# A helical minibinder against a PepSY-like protein

The binder covers a face of β-strands and adjoining loops, where acidic side chains lie among aromatic and other nonpolar ones. This surface belongs to the target, a beta-lactamase-inhibitor-like PepSY-like domain-containing protein from Chitinophaga solisilvae. All structures and changes in binding described here are computed predictions, not measurements.

Target sequence: MMKQLLCALALLLTFTSQVSGQKKTGNVALKAIFNSAGNITLPTTIPNLTRQLGNKPKEINDDVHSTAYEWQLPNGVNISTLGEPNDIFAVFLESKTTAAVGGLPYKLVLNETSKTSCNTTFRAFNVQPWGESGLTFKRDGLFNYLDFNMDGKLVSVSQSTFDFNTIN

Starting binder, 74 residues: NKEEKNEEMVDIRREFRRKVRIFFKYVKEFLKILKKNKGDIDDEVLKIFMIIVKLILKIFNKEYQEKMKEVRKR

The predicted pose of the binder on its target:
């Protein structure tokens, strides 16, 4: 009787773990959208991002002119996009909390990685200022944008096929 | 306080993305109408149009950076 109860409990714990894995945790979901080079494959689609993130986005129709697609992950990261659902050209990751969030390329950790650290890490990619607080660099045809909070901690990571900086 | 400033900066970034999203929707609609009325778009016309698109995005980026600077100053 005791052994059967322990086996049943073990099966229940195994089942719970598999169910949790199907919905993907926030850090696993973030890792899934980046390839081994640290790039989001762009352009992409809402269905493809839904598969990678493990959940459908919330559709925000707060403007009669367009629909926004956003994911709010369990780890406090908001993911938003630009482009049509079948031609997404930019993805934005932004921390909505103060919790440290890993699972990003280049060993970046939201709410921990400093701007100084990023200047060092991305020196080889000719990282440049993006406004007063941010950083930008280009790699493999993608424009990368990093932004930092008032404490100088990384809170936003974005990749785009379009150059929003428009310097030239 | 820093917490309020951080929240304002989140809102400023979201508004920047909203403006870009709406602008590109209108760019796409304009190009669709132009193609319908004139057929294939001439390369020189498209080049001039893309210069205008970049100028408007430069204005959005400048406005965004000024708002961020103002929040950080306070």
């Amino acid at each position: 009787m005791m052994k059967q109860l322990l086996c049943a409990l073990a099966l229940l714990l195994t089942f719970t773990s598999q169910v949790s894995g199907q919905k993907k945790t926030g850090n696993v979901a973030l890792k899934a959208i980046f390839n081994s080079a640290g790039n989001i494959t762009l352009p992409t689609t809402i269905p493809n991002l839904t598969r990678q993130l493990g959940n459908k986005p919330k559709e925000i129709n707060d403007d009669v002119h367009s629909t926004a697609y956003e994911w709010q992950l369990p780890n406090g990261v908001n993911i938003s996009t630009l482009g049509e659902p079948n031609d997404i050209f930019a993805v934005f990751l932004e921390s909505k909390t103060t919790a440290a969030v890993g699972g990003l390329p280049y060993k970046l950790v939201l709410n921990e990685t400093s701007k100084t650290s990023c200047n060092t890490t991305f020196r080889a990619f000719n990282v440049q200022p993006w406004g007063e607080s941010g950083l930008t660099f280009k790699r493999d045809g993608l424009f990368n944008y990093l932004d930092f909070n008032m404490d100088g901690k990384l809170v936003s990571v974005s990749q785009s096929t379009f150059d929003f900086n428009t310097i030239n | 306080n820093k917490e309020e400033k951080n929240e304002e900066m989140v809102d400023i970034r979201r508004e920047f993305r909203r403006k870009v999203r709406i602008f590109f929707k209108y760019v796409k609609e304009f190009l669709k109408i132009l193609k319908k009325n004139k057929g294939d778009i001439d390369d020189e016309v498209l080049k001039i149009f893309m210069i205008i698109v970049k100028l408007i995005l430069k204005i959005f980026n400048k406005e965004y950076q000024e708002k961020m600077k103002e929040v950080r100053k306070r």

Each design mutates the reference, meaning the best binder so far, which is initially the starting sequence.

## The Met150 loop, acidic strands and Phe162 patch

Design 1 combines Met9Arg, Lys25Arg and Lys73His, and predicted affinity is essentially unchanged. On helix 1, Arg9 keeps methionine's contact with target Met150 and adds a salt bridge to target Asp147, while Arg25 loses a hydrogen bond to the target's His65 backbone. On helix 2, His73 gains one to target Glu132. The binder shifts, and gains may offset losses. The reference stays.

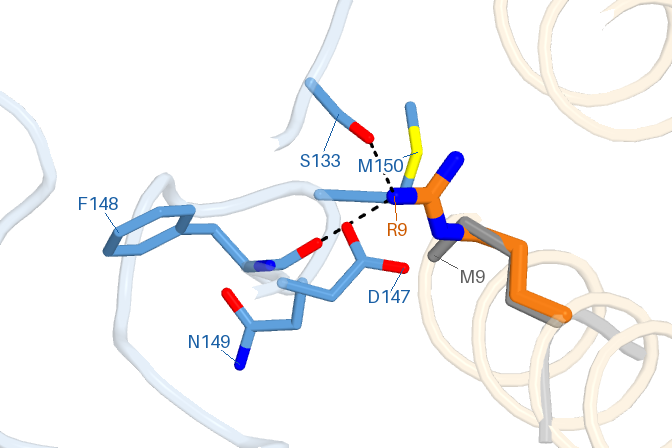
Met9Arg, with the old side chain gray, the new one orange, and target residues including Ser133, Asp147 and Met150 blue. Each close-up shows one of several predicted models, with close polar atoms joined by dashes; the description keeps to bonds found in a majority of the models.

Design 2, with Leu57Arg and Lys69Leu on helix 2, is also predicted to bind about as well as the reference and is not kept. Arg57 only grazes target Phe162, against which leucine rested, and Leu69 preserves contact with target Glu132. New contacts between binder Asn61 and target Phe164 may compensate.

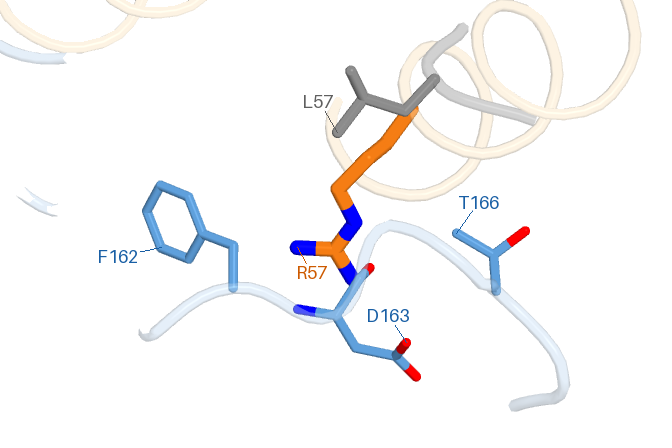
Leu57Arg beside target Phe162, Asp163 and Thr166.

Design 3 carries Met9Ile and Leu57Glu and is predicted to bind far worse. Ile9 retains target Met150 but loses Asn149, while Glu57 still lies against target Phe162. A carboxylate may be costly beside that ring and the target's acidic Asp163, though neither mutation is tested alone.

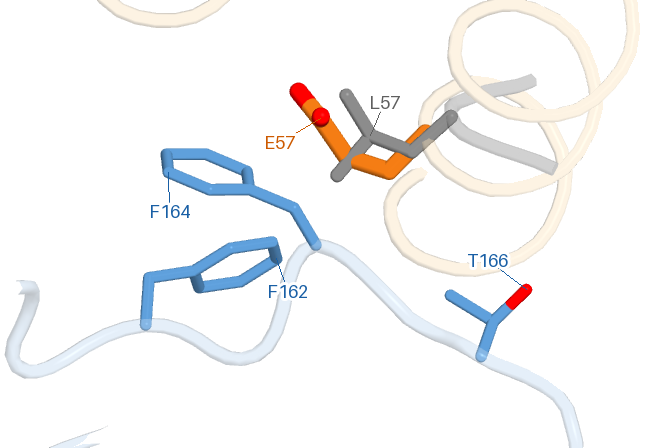
Leu57Glu near target Phe162, Phe164 and Thr166.

With Arg13Phe and Leu57Phe, design 4 has much lower predicted affinity. On helix 1, Phe13 trades salt bridges to target Glu94 and Asp147 for packing against target Phe92, Glu94 and Ser156, and the binder moves. Phe57 still meets target Phe162, so the lost charge pairing seems the likelier cause.

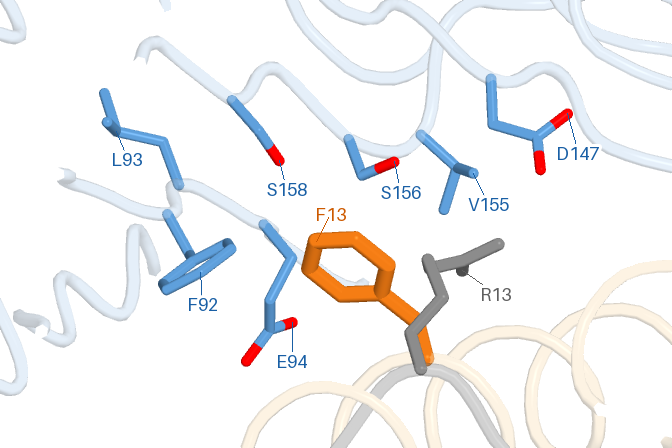
Arg13Phe among target Phe92, Glu94, Asp147 and Ser156.

Design 5 pairs Arg13Asp with Lys25Arg, and predicted binding is far worse. The binder cannot be placed reliably, so its new contacts are unknown. Because Arg25 is tolerated in design 1, suspicion falls on Asp13, which puts a negative charge where arginine paired with target Glu94 and Asp147.

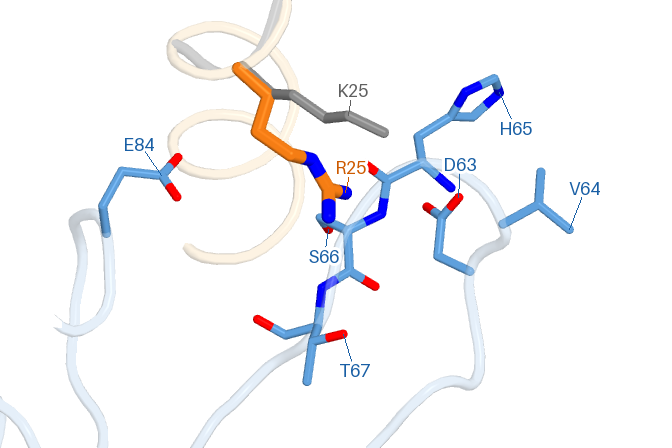
Lys25Arg, overlaid on the reference pose, near target His65 and Ser66.

## Around Trp130 and Phe164

Design 6 introduces Tyr64Leu and Lys73His on helix 2 and is predicted to bind better. Leu64 stays against target Trp130 but gives up tyrosine's hydrogen bond to target Asp147. His73 touches and hydrogen-bonds to target Glu132, where lysine had no lasting partner. His73 also appears in design 1 without a net gain, so credit stays with the pair. Both mutations enter the reference.

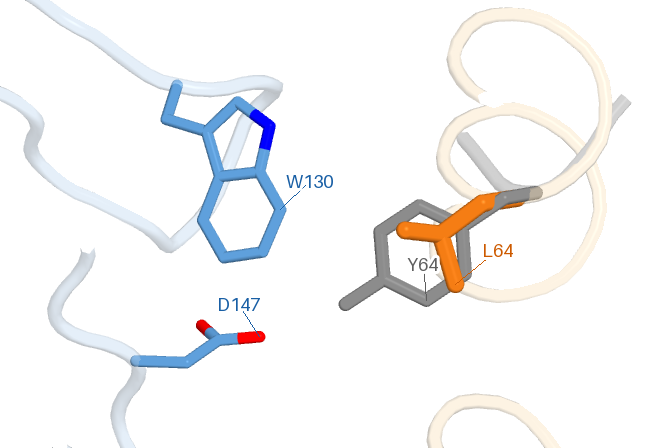
Tyr64Leu beside target Trp130 and Asp147.

In design 7, Arg14Pro, Gln65Arg and His73Tyr lower predicted affinity sharply. No dependable model of the complex emerges. In the reference, these positions contact target Glu70, Gly131 and Glu132, respectively. Proline cannot keep the Glu70 salt bridge and probably disrupts helix 1, although the other mutations may contribute.

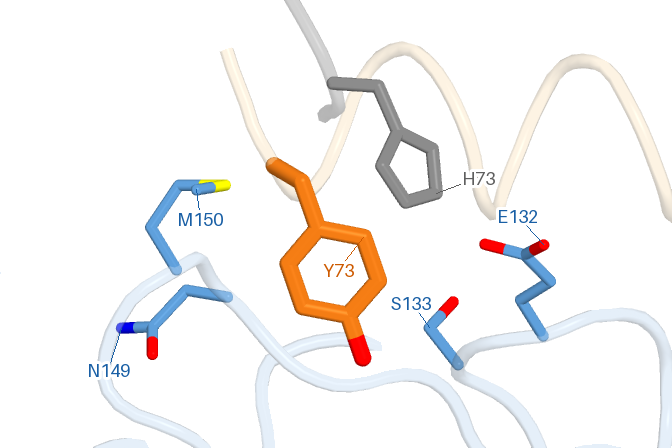
His73Tyr, overlaid on the reference pose, near target Glu132, Ser133 and Met150.

Design 8 makes Leu57Arg, Lys58Ile and Leu64Lys and is predicted to bind worse. The positions keep their respective target partners, Phe162, Thr166 and Trp130, and Ile58 adds target Ile167. However, the binder shifts, breaking the salt bridges from its Arg13 to target Asp147 and its Arg14 to target Glu70. These losses may outweigh a new bridge from binder Glu7 to target Lys96.

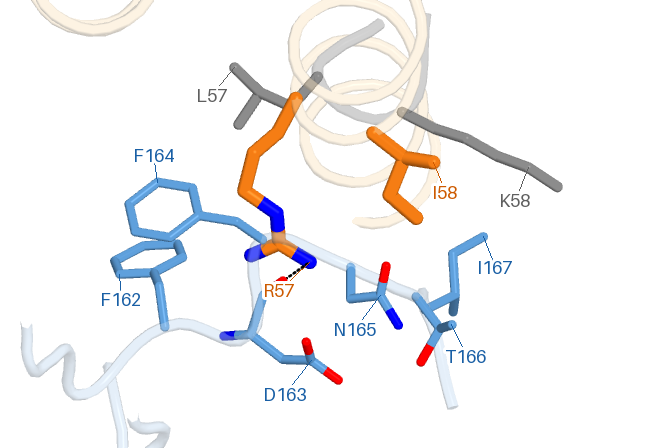
Leu57Arg and Lys58Ile near target Phe162, Thr166 and Ile167, with the old binder overlaid on the new pose.

For design 9, with Lys54Arg, Leu57Val and Gln65His, predicted affinity is higher. Arg54 rests on target Phe162, whereas lysine merely brushed target Thr166, and Val57 reaches target Phe164 as well as Phe162. Binder His65 keeps contact with target Gly131 and adds packing and a hydrogen bond to target Trp130. Fuller coverage of these aromatic rings plausibly explains the gain. All three mutations carry forward into the new reference.

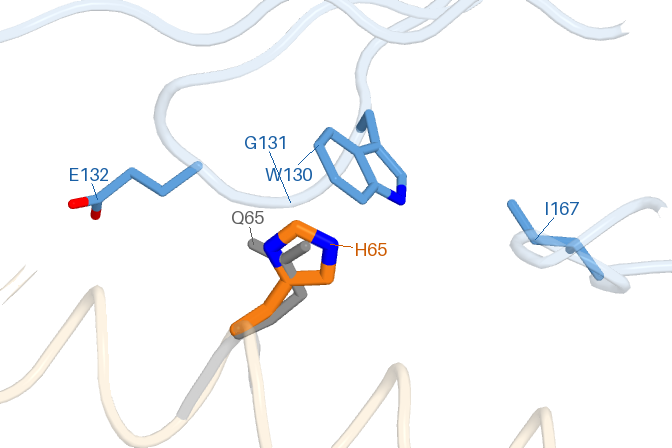
Gln65His beside target Trp130, Gly131 and Glu132.

## The target's His65 loop and neighbouring strands

Design 10 has Lys25Tyr and Tyr26His on helix 1, and predicted affinity holds steady. Tyr25 still leans on target His65 but loses lysine's hydrogen bonds to the loop backbone, and His26 drops tyrosine's bond to that same histidine. These bonds may contribute little. The reference is retained.

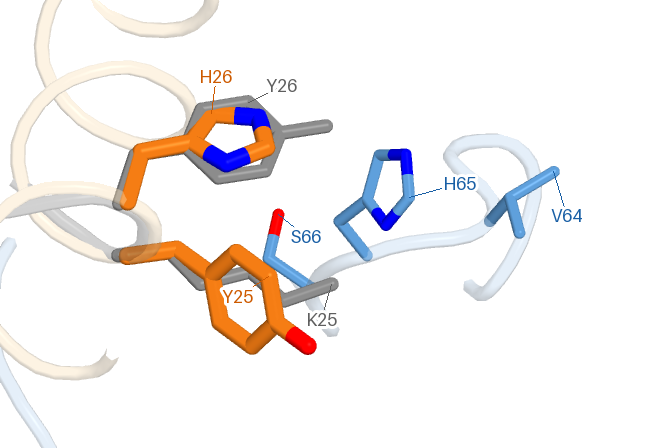
Lys25Tyr and Tyr26His beside target Val64, His65 and Ser66.

Lys2Asn, Arg14Lys and Arg21Gly leave design 11 about level with the reference in predicted binding, and are not adopted. Asn2 replaces a salt bridge to target Asp151 with a hydrogen bond, Lys14 loses target Glu70, and Gly21 gives up nearly all contact with target Ser66, Ala68 and Leu82. The binder also shifts. The contacts do not explain why this costs so little.

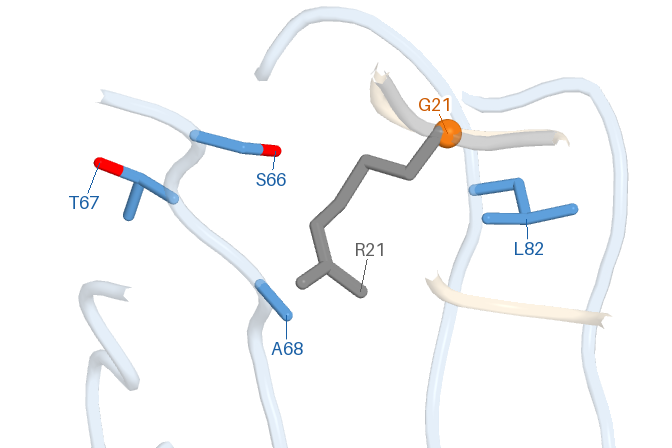
Arg21Gly near target Ser66, Ala68 and Leu82.

Design 12, with Phe24Tyr and His73Thr, is predicted to bind worse. On helix 1, Tyr24 keeps target Phe89 but leaves Phe162 for Gly83 and Glu84 as the binder repositions. Thr73 lacks histidine's hold on target Glu132. Either an added hydroxyl in an aromatic patch or the lost hydrogen bond could be responsible.

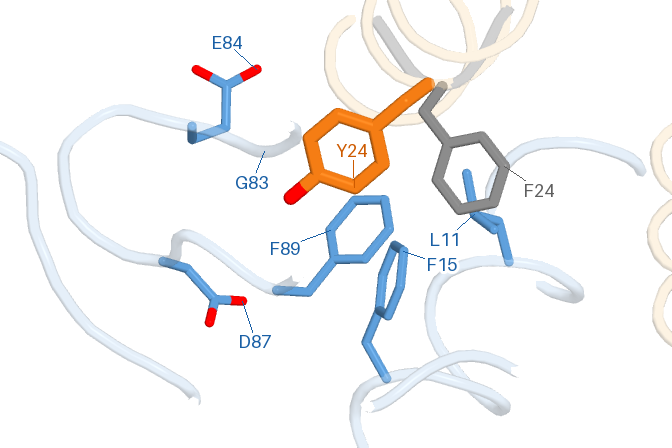
Phe24Tyr near target Gly83, Glu84 and Phe89, with the old binder overlaid on the new pose.

## The Met150 loop, Phe164 and the central strands

Design 13 brings together Met9Arg, Asn61Val and Lys69Ser, and predicted affinity is far lower. Arg9 hydrogen-bonds to the target backbone at Phe148 and Asn149, while position 69 remains peripheral. On helix 2, Val61 forfeits hydrogen bonds to target Trp130 and Asn165, and binder Val53 and Val57 lose some aromatic contact. The contacts single out no one cause.

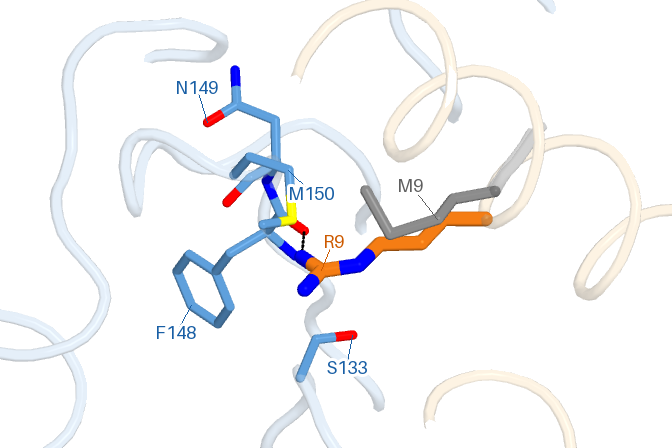
Met9Arg beside target Ser133, Phe148, Asn149 and Met150.

Design 14 couples Asn6Asp with Asn61Val, with no appreciable change in predicted binding. Asp6 preserves asparagine's hydrogen bond to the target's Met150 backbone. Val61 again loses its hydrogen bonds but sits against target Trp130 and Phe164. Valine alone therefore seems unlikely to explain design 13. The reference stands.

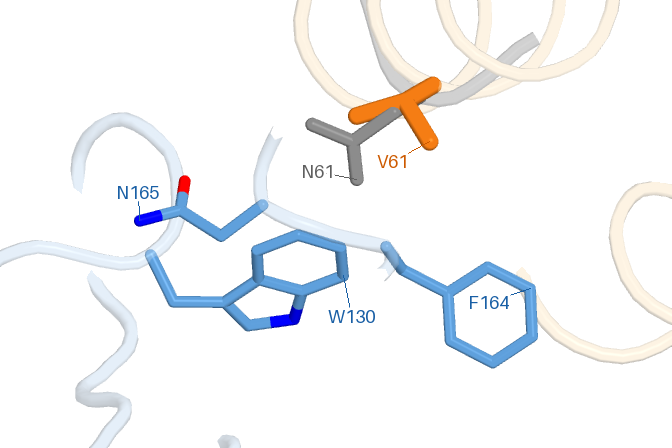
Asn61Val beside target Trp130, Phe164 and Asn165.

With Lys5Tyr, Arg17Ser and Leu64Ile, design 15 is predicted to bind much worse. On helix 1, Ser17 touches only target Leu82, too short to replace arginine's contacts with target Ser80, Phe92 and Glu94, the last a salt bridge. Ile64 loses target Trp130. Tyr5 adds target Asn149, but binder Lys2 and Asn6 slip off target Met150 as the pose changes. Any of these losses may matter.

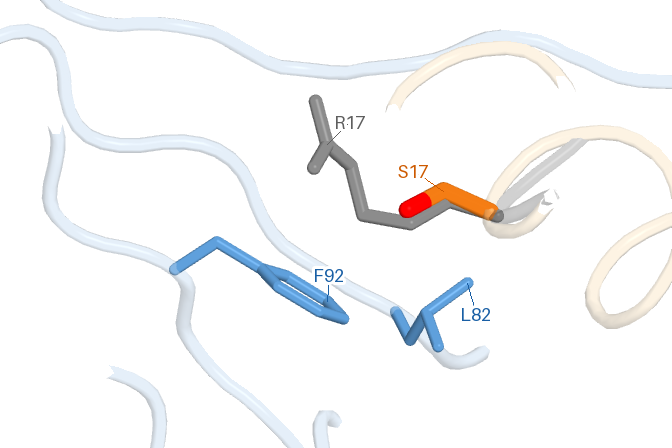
Arg17Ser near target Leu82 and Phe92, with the old binder overlaid on the new pose.

Design 16 contains Arg21Asn, Val53Tyr and Arg72Leu, and predicted affinity falls steeply. Asn21 exchanges a hydrogen bond to target Ser66 for bonds to the target backbone, and Tyr53 stays on target Phe162. Near the end of helix 2, Leu72 cannot make arginine's hydrogen bonds to the target backbone at Phe148 and Asn149, and the binder shifts. Since position 21 tolerates glycine in design 11, the lost Arg72 bonds or the bulk of Tyr53 seem likelier causes.

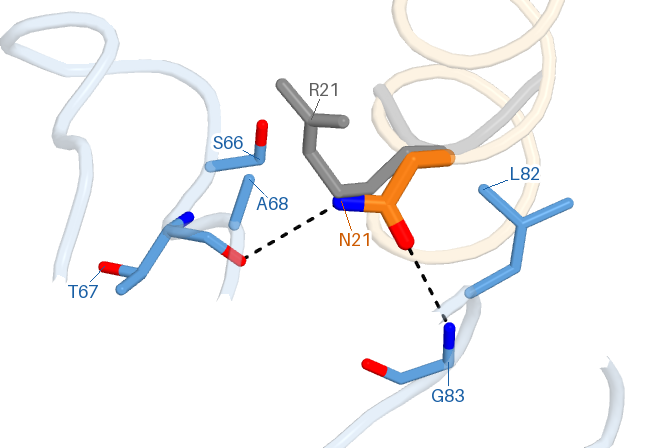
Arg21Asn near target Ser66, Thr67, Leu82 and Gly83, with the old binder overlaid on the new pose.

## The whole interface

Design 9 is the best overall and is predicted to bind better than the start. It carries Lys54Arg, Leu57Val, Tyr64Leu, Gln65His and Lys73His, all on helix 2.

Its sequence: NKEEKNEEMVDIRREFRRKVRIFFKYVKEFLKILKKNKGDIDDEVLKIFMIIVRLIVKIFNKELHEKMKEVRHR

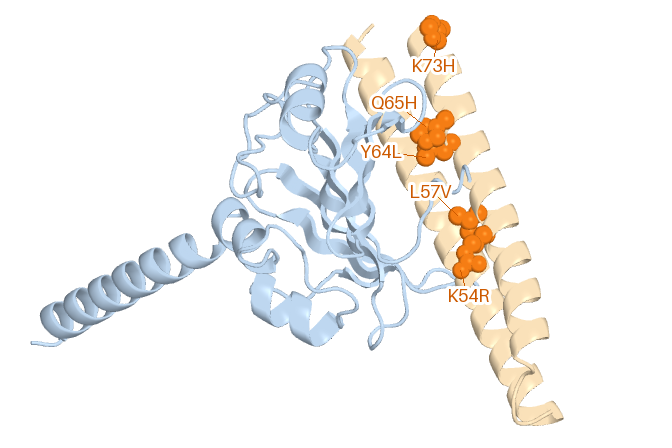
The final complex, with the target pale blue, the binder pale orange and side chains that differ from the start as orange spheres.

On helix 1, the predictions favor long, positive arginines at 13 and 17, facing the strands that carry target Glu94 and Asp147, and phenylalanine at 24 against target Phe89 and Phe162. Binder positions 25 and 26 appear more permissive.

On helix 2, they favor covering the target's aromatic rings, with binder Arg54 and a compact, nonpolar Val57 at the Phe162 patch, and binder Leu64 and His65 at Trp130. They also favor hydrogen-bond donors at the helix end: Arg72 toward the target backbone and His73 toward target Glu132.

The predictions argue against acidic residues at binder positions 13 or 57, proline within helix 1, and removing the arginines at 13, 17 or 72. Because every design changes several residues, each single-position preference remains an inference.